A cysteine lies in one of the strands this antibody has to cover, with greasy neighbours around it and charged helices nearby. It belongs to a DNA-binding NtrC family response regulator from Pseudoxanthomonas, and the sequence used here may be only one domain of it. Response regulators are bacterial signalling proteins, typically switched by phosphorylation.

Target: MEKVRRVLFVEDEPDIAEVVADALSSEGFEVCVAANGRDALELLHTGIPFDSVITDVSMPDGVSGIDVAHEAARLNPAAKIIVASGHQLGHLPQLPERFEFIPKPYRLMGLLNAIS

Starting binder, an antibody Fv with VH and VL chains: VH: QVQLVQSGAEVKKPGASVKVSCKASGYTFDYYALHWVRQAPGQGLEWMGTIGPGEDQINYAQKFQGRVSMTRDTSTSTVYMELSSLRYEDTAVYYCARLTFVKPVVVRRKPSLILDYWGQGTLVTVSS VL: QSVLTQPASVSGSPGQSITISCTGTSSDIGRYDGVSWYQQHPGKAPKLMIYEVSKRRSGVSSRFSGSKSGNTASLTISGLQAEDEADYYCFSLDRNDIFVFGGGTKLTVL

Predicted starting complex, target first:
């Protein structure tokens, strides 16, 4: 673990965002939280590098987590992309194989294992 | 410790191009984006663009779109900014600056970005 | 590209307090909590003084403070000293232009 790992965590529920971001920080990640898809896209477009992106599918303001995931993958082909949803995978738009899907509700350790 | 050292002053004719370098040291080059900012004589600071470590992590200010090109060489920890089709009003000091994320005390706050280290500046003079 | 509005100049006497305003819109200052302030002495590169609205960079005097209300950020310098004479710039993220600087304020110490 010789380098800083920067994570974009997209979550519109503030209590969830706080708990998860604290857990990620405790694991040594540098965490940037976005409350919605538009904010996430704005951050991605600043040029700040993110090694990983964790996003919900359904968010306010009409920009889906899937849109964020695709843009993150376009900007950094090596980024680890994790998509969280309460919907079963079969009810979602077809996801690229490189994206990792995590069903909600997820356990904190499950998320930490997926991003590591 | 952290240093950004830029190439020397240049004098160019209108219509020419200039390429300014910014060599970084004292930090892990690939963890940060670099900002290019210029300042015409007696004028304020003007953002030109930002280059991240990723291939498509380059954003140019609309005013410079089509005339500016930014590149990055990880092997020498150096960023380049090239401005083409130079005009008299392009006479300015050109700065590189390191862009970084500031971790907020309150997690749900929107992120803060800062320019924490700056190069010494490169004067580019456009004259006939 | 937009520019945050700052007064062109402010002045004060040694020992006084002065405030420099930085006014934007709901797309920049009003949207983000990340306003930063830079000091620039003649012939020198800008230097980061205040970030995240009100936090001082290590080594910056406690005479410098920052605040924000609505679409306006403020930099206050108390106990004004001769070396404070410089140009001051605010900086913010912007939803439309990605990044935006203020027009700059020349501080004169009389």
């Amino acid at each position: 673990m010789e380098k800083v790992r920067r994570v974009l965590f997209v979550e519109d529920e503030p209590d969830i965002a706080e708990v998860v971001a604290d857990a990620l920080s405790s694991e040594g990640f540098e965490v940037c939280v976005a409350a919605n898809g538009r904010d996430a896209l704005e951050l991605l477009h600043t040029g700040i590098p993110f090694d990983s992106v964790i996003t919900d599918v359904s968010m306010p303001d009409g920009v889906s987590g899937i849109d964020v995931a695709h843009e993150a993958a376009r900007l950094n082909p090596a980024a680890k992309i994790i998509v969280a949803s309460g919907h079963q995978l079969g009810h979602l738009p077809q996801l690229p194989e490189r994206f990792e899907f995590i069903p909600k509700p997820y356990r904190l350790m499950g998320l930490l294992n997926a991003i590591s | 410790q952290v240093q950004l050292v830029q190439s020397g002053a240049e004098v160019k004719k209108p219509g020419a191009s200039v390429k300014v370098s910014c060599k970084a040291s004292g930090y892990t080059f690939d963890y940060y984006a670099l900002h290019w900012v210029r300042q015409a004589p007696g004028q304020g600071l003007e953002w030109m663009g930002t280059i991240g470590p990723g291939e498509d992590q380059i954003n140019y200010a609309q005013k410079f779109q089509g005339r500016v090109s930014m590149t990055r060489d990880t092997s020498t920890s150096t960023v380049y900014m090239e401005l083409s089709s130079l005009r008299y009003e392009d006479t300015a000091v050109y700065y590189c600056a390191r862009l970084t994320f500031v971790k907020p005390v309150v997690v749900r706050r929107k992120p803060s970005l800062i320019l924490d280290y700056w190069g010494q500046g490169t004067l580019v003079t456009v004259s006939s | 590209q937009s520019v945050l509005t700052q007064p062109a100049s402010v002045s004060g006497s040694p020992g006084q307090s002065i405030t420099i305003s930085c006014t934007g819109t709901s797309s920049d200052i009003g949207r983000y909590d990340g306003v930063s302030w830079y000091q620039q002495h003649p012939g020198k590169a800008p230097k980061l003084m205040i970030y995240e609205v009100s936090k001082r960079r290590s080594g910056v005097s406690s005479r410098f403070s920052g605040s924000k209300s609505g679409n306006t950020a403020s930099l206050t310098i108390s106990g004004l000293q001769a070396e404070d004479e410089a140009d001051y710039y605010c900086f913010s993220l912007d939803r439309n232009d990605i990044f935006v600087f203020g027009g700059g304020t020349k501080l004169t110490v009389l």

Residues are numbered sequentially along each chain, not by an antibody scheme.

That cysteine is the target's C32. In the starting model, VH F101 and VH P111 cover it. Around them, VH L99 and VH L113 rest against the target's I48, while VL R31 pairs with its acidic D39 and E42. Every structure here, and every gain, loss or tie, is a computed estimate, not a measurement. Each design changes the parent, meaning the best design so far, which at first is the starting binder.

## Design 1: VH 56, VH 99 and VL 99

The VH D56→W/VH L99→V/VL F99→Y variant shows greatly reduced predicted binding to the target, so the parent stays. In the parent, VH D56 forms a salt bridge with the target's R74, VH L99 sits against I48, and VL F99 covers T46. The model can't place the three new side chains reliably. Valine is smaller than leucine, so it may fill the space at I48 less well.

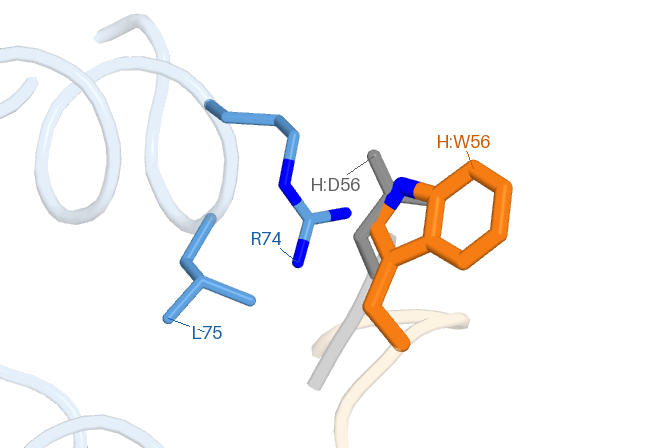
VH D56→W beside the target's R74 and L75, with the old side chain in gray, the new one in orange and the target in blue. Each close-up shows one of several predicted models, with close polar atoms joined by dashes; the discussion ignores those that don't recur across predictions.

## Design 2: VH 100, VH 107 and VL 95

Per the model, binding after VH T100→P/VH V107→I/VL R95→I moves sharply downward relative to the parent, which is kept. VH T100 only grazes I48, and VH V107 lightly meets the target's E18, A21 and V33. VL R95 lies against E42. The new contacts are too uncertain to read, but isoleucine can't offer E42 the positive charge that arginine does, which may be part of the cost.

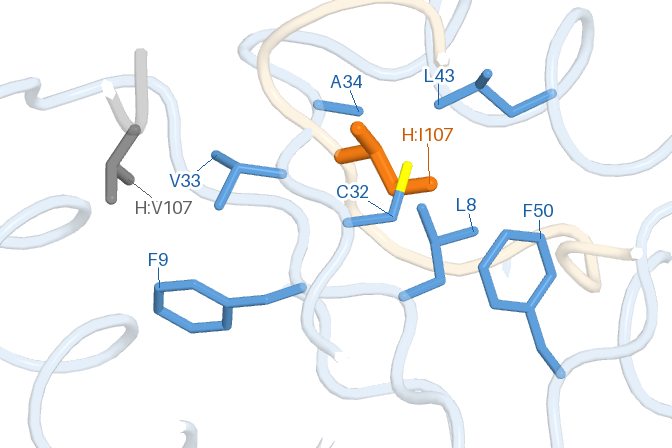
VH V107→I laid onto the earlier design's pose, near the target's L8, F9, C32, V33, A34, L43 and F50.

## Design 3: VH 30, VH 99 and VH 100

Engineered into the parent, VH D30→E/VH L99→Y/VH T100→S is predicted to loosen binding markedly, and nothing is carried forward. VH D30 has a slight contact with the target's P49, and VH T100 a slight one with I48; VH L99 is the main contact of the three. None of the replacements gets a trustworthy placement. Tyrosine brings a polar hydroxyl to a spot where leucine meets greasy I48, which may suit it poorly.

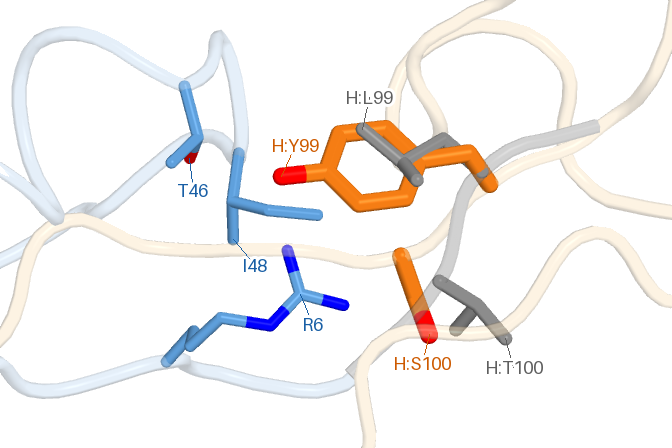
VH L99→Y and VH T100→S laid onto the earlier design's pose, near the target's R6, T46 and I48.

## Design 4: VH 52, VH 100 and VH 107

The VH G52→T/VH T100→E/VH V107→P variant is predicted to engage the target far less strongly than the parent does, so the parent stands. All three positions make only light contact: VH G52 with the target's G47, VH T100 with I48, and VH V107 with E18, A21 and V33. The model gives no dependable new contacts. Glutamate places a charge near the greasy I48, one plausible source of trouble.

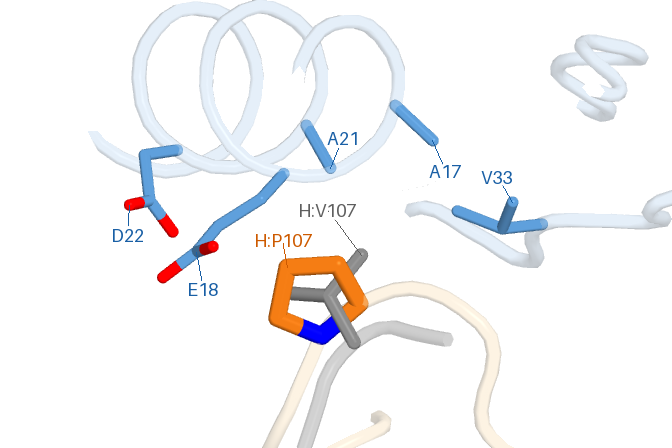
VH V107→P near the target's A17, E18, A21, D22 and V33.

## Design 5: VH 30, VH 56 and VH 111

Binder with VH D30→G/VH D56→G/VH P111→G: a far weaker predicted hit than the parent, which remains in place. VH P111 covers the target's C32 and L43, VH D56 pairs with R74, and VH D30 lightly meets P49. The interface of the variant isn't resolved with any confidence. Glycine has no side chain beyond a hydrogen, so all three positions probably have less to offer the target.

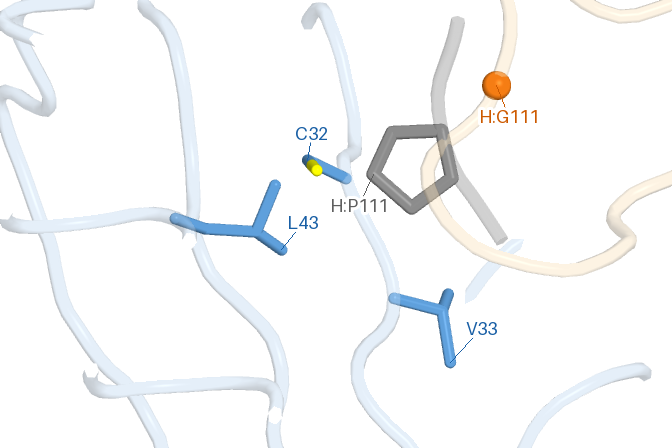
VH P111→G laid onto the earlier design's pose, near the target's C32, V33 and L43.

## Design 6: VH 31 and VL 31

Once VH Y31→L/VL R31→K is considered, binding is expected to decrease relative to the parent, and neither replacement is kept. VH Y31 lies over the target's K3 and V4, and its backbone hydrogen-bonds to R6. VL R31 forms salt bridges with D39 and E42. Lysine keeps the positive charge, but leucine has no polar group to offer beside K3, which may matter. The variant's own contacts are too uncertain to settle it.

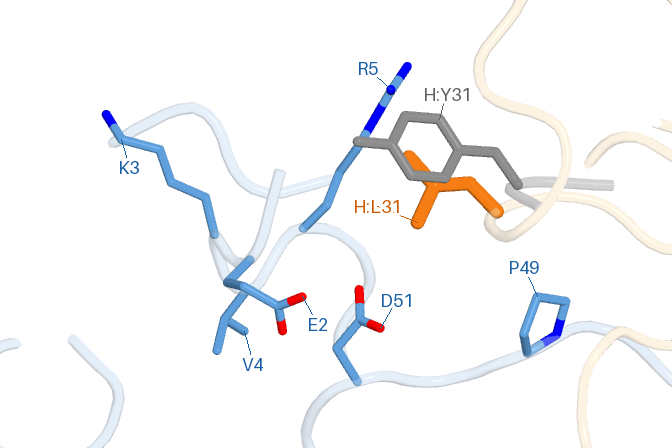
VH Y31→L near the target's E2, K3, V4, R5, P49 and D51.

## Design 7: VH 54, VH 103 and VH 107

The VH G54→S/VH K103→N/VH V107→Y variant shows unchanged predicted binding to the target, so the parent is retained. On paper it gains contacts: the S54 side chain hydrogen-bonds to the backbone of the target's L75, N103 does the same with V31, and Y107 spreads over A17, E18 and V33. VH K103 had no steady contact before. The contacts don't explain why these additions bring no predicted gain.

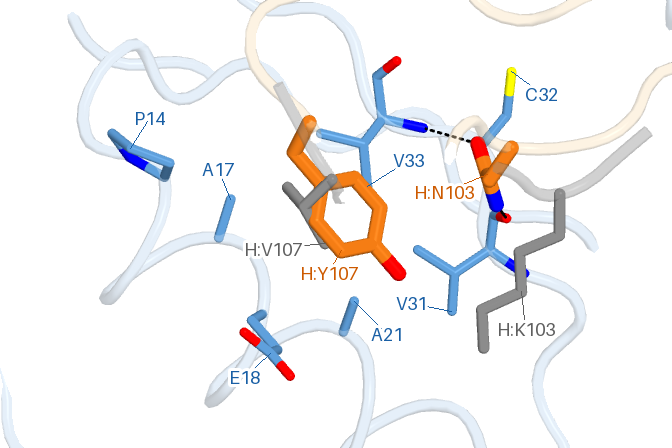
VH V107→Y and VH K103→N, with the old binder laid onto the new pose, near the target's P14, A17, E18, A21, V31, C32 and V33.

## Design 8: VH 56, VH 99 and VH 106

Per the model, binding after VH D56→F/VH L99→F/VH V106→P moves upward relative to the parent, and this variant becomes the new parent. VH F56 gives up the salt bridge with the target's R74 and lies against L75 and P77, with a backbone-to-backbone hydrogen bond to L75. VH F99 covers T46 as well as I48. VH 106 has no steady contact before or after. Phenylalanine plausibly suits the greasy L75 and P77, though the three replacements can't be separated.

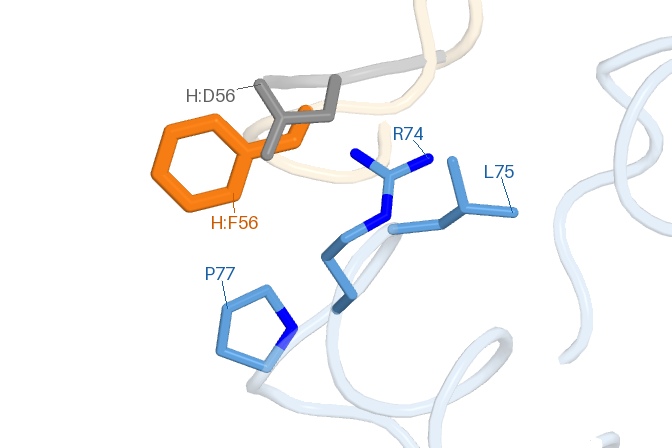
VH D56→F near the target's R74, L75 and P77.

## Design 9: VH 28, VH 54 and VH 110

Engineered into the parent, VH T28→S/VH G54→N/VH K110→R is predicted to loosen binding markedly, so none of it is carried forward. The local contacts look harmless: R110 keeps the salt bridge with the target's D39, N54 gains a side-chain hydrogen bond to the backbone of L75, and S28 still lightly meets M1. Elsewhere, VH H35 and VH T50 lose their hydrogen bonds to the backbone of T46, and VH F56 loses its own to L75. Those losses may contribute, but which replacement causes them is unclear.

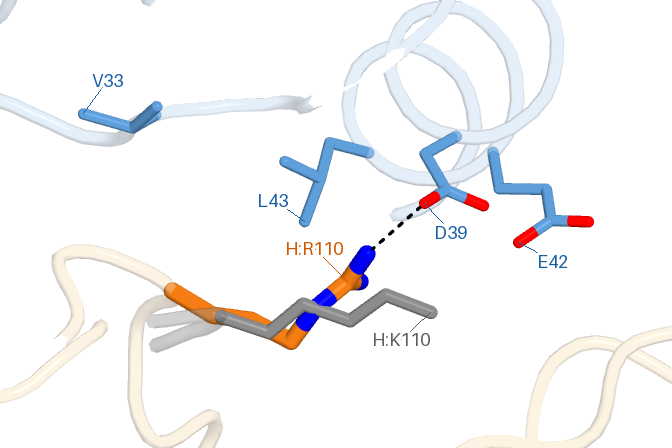
VH K110→R near the target's V33, D39, E42 and L43.

## Design 10: VH 28 and VH 104

The VH T28→N/VH P104→G variant is predicted to engage the target more strongly than the parent does, and it becomes the parent. VH T28 had only a slight contact with the target's M1; the N28 side chain now hydrogen-bonds to the backbone of E2. VH 104 makes no steady contact either way. Asparagine's polar amide probably suits exposed backbone here, but the pair was tried together, so the credit stays shared.

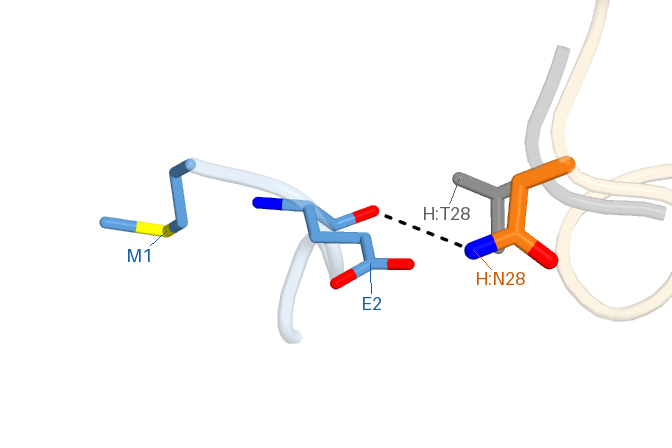
VH T28→N near the target's M1 and E2.

## Design 11: VH 31, VH 57 and VH 99

Binder with VH Y31→D/VH Q57→N/VH F99→L: a stronger predicted hit than the parent, whose place it takes. VH D31 forms a salt bridge with the target's K3, its side chain hydrogen-bonds to the backbone of V4, and its own backbone keeps the bond to R6. The N57 side chain bonds to the backbone of G47, where Q57 had reached that of I48. L99 still covers T46 and I48. Opposite charges at D31 and K3 offer a likely reason, without proving which replacement matters most.

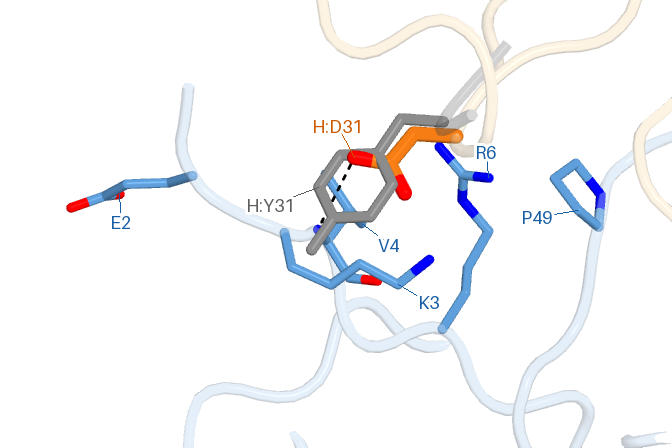
VH Y31→D near the target's E2, K3, V4, R6 and P49.

## Design 12: VH 31, VH 50 and VL 98

Once VH D31→P/VH T50→Y/VL I98→F is considered, binding is expected to decrease greatly relative to the parent, which stays. P31 keeps the backbone bond to the target's R6 but loses the salt bridge with K3 and the contacts with V4. Y50 spreads over H45, T46 and G47 but drops the side-chain bond to the backbone of T46. VL F98 keeps H45 and loses T46. Proline has no charge to offer K3, a probable part of the loss.

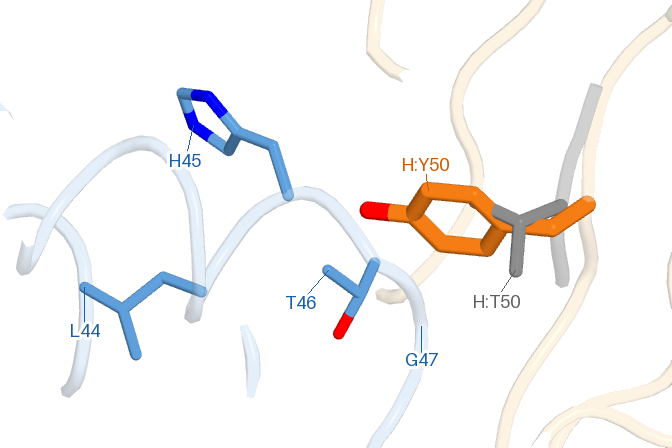
VH T50→Y, from the design that also changes VH 31 and VL 98, near the target's L44, H45, T46 and G47.

## Design 13: VH 50 and VH 55

The VH T50→Y/VH E55→K variant shows unchanged predicted binding to the target, and the parent is kept. This time the Y50 side chain hydrogen-bonds to the backbone of the target's H45, while VH N59 loses its bond there. K55 gives up the contact with P77 that E55 made. Gains and losses may roughly cancel. The result also hints that T50→Y alone doesn't account for the large drop in the previous design.

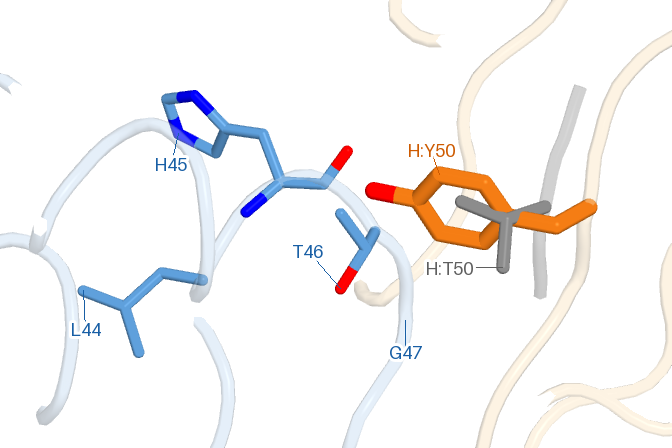
VH T50→Y, from the design that also changes VH 55, near the target's L44, H45, T46 and G47.

## Design 14: VH 108, VL 93 and VL 95

Per the model, binding after VH R108→K/VL L93→D/VL R95→H moves downward relative to the parent, so the parent remains. K108 loses the salt bridge with the target's E18 and the contact with P14. VL H95 loses the salt bridges with D39 and E42, keeping only a backbone hydrogen bond to R38. VL D93 sits close to E42, and two negative charges probably repel each other.

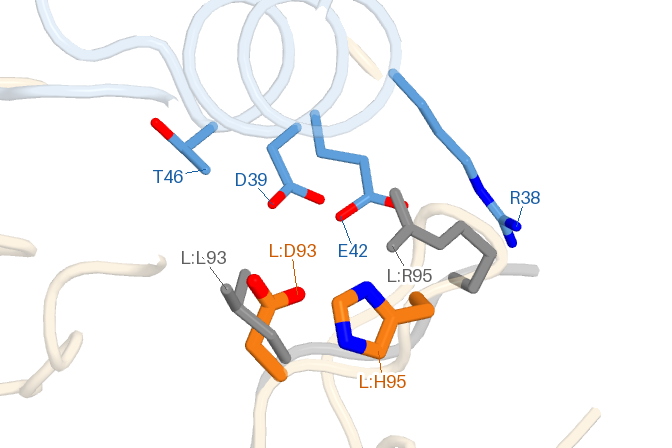
VL R95→H and VL L93→D near the target's R38, D39, E42 and T46.

## Design 15: VH 59, VH 99 and VH 109

Engineered into the parent, VH N59→Q/VH L99→E/VH R109→V is predicted to loosen binding markedly, and the parent stands. The N59 side chain hydrogen-bonds to the backbone of the target's H45, L99 covers T46 and I48, and R109 lightly meets V33. The variant's contacts can't be read with confidence. Glutamate puts a charge where a greasy side chain had met I48, a likely handicap.

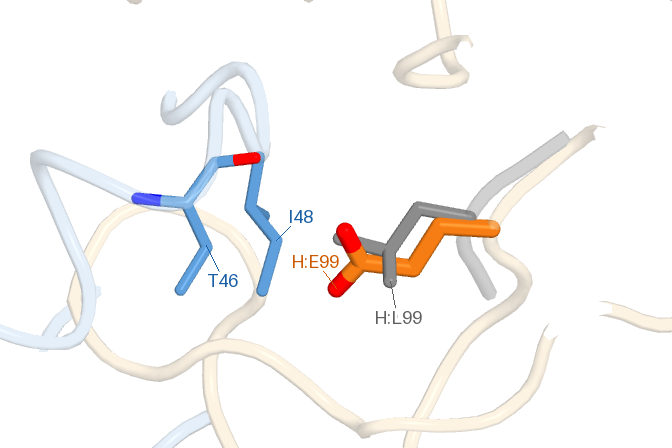
VH L99→E laid onto the earlier design's pose, near the target's T46 and I48.

## The best design and what this target wants

The overall best is Design 11, with a large predicted improvement over the starting binder. It carries VH T28→N, Y31→D, D56→F, Q57→N, P104→G and V106→P; VH 99 is back to its original leucine.

Final binder: VH: QVQLVQSGAEVKKPGASVKVSCKASGYNFDDYALHWVRQAPGQGLEWMGTIGPGEFNINYAQKFQGRVSMTRDTSTSTVYMELSSLRYEDTAVYYCARLTFVKGVPVRRKPSLILDYWGQGTLVTVSS VL: QSVLTQPASVSGSPGQSITISCTGTSSDIGRYDGVSWYQQHPGKAPKLMIYEVSKRRSGVSSRFSGSKSGNTASLTISGLQAEDEADYYCFSLDRNDIFVFGGGTKLTVL

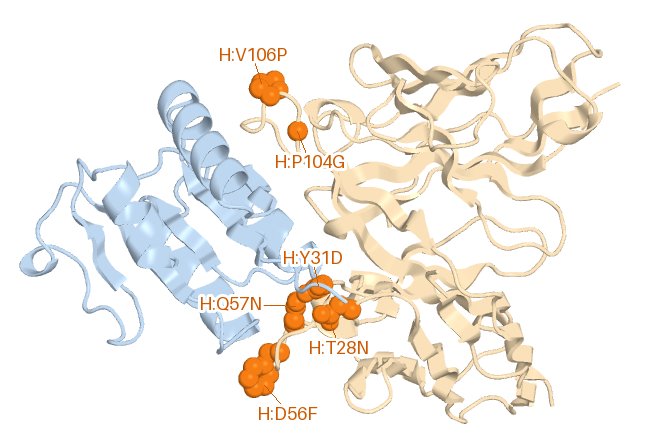
The whole final complex, with the target in pale blue, the binder in pale orange and the side chains that differ from the start as orange spheres.

The predictions favor a greasy centre. VH F101 and P111 cover the target's C32, and VH 99 wants leucine or phenylalanine against T46 and I48. Valine, tyrosine and glutamate there all appear in designs with large predicted losses, though always in company. At VH 56, phenylalanine beside L75 and P77 is favored; tryptophan and glycine fare badly in their groups.

Around that centre, small polar side chains suit the target's exposed backbone: VH N28 at E2, N57 at G47 and N59 at H45. VH 50 seems to accept threonine or tyrosine.

At the rim, charge should be matched. VH D31 answers K3, VH R108 answers E18, VH K110 answers D39, and VL R31 and R95 answer the acidic D39 and E42 patch. The predictions advise against a negative charge near E42, and against losing the arginine at VL 95. Even swaps that keep the charge, such as VH K110→R, appear in weaker designs, so these positions are best left alone until single replacements separate the effects.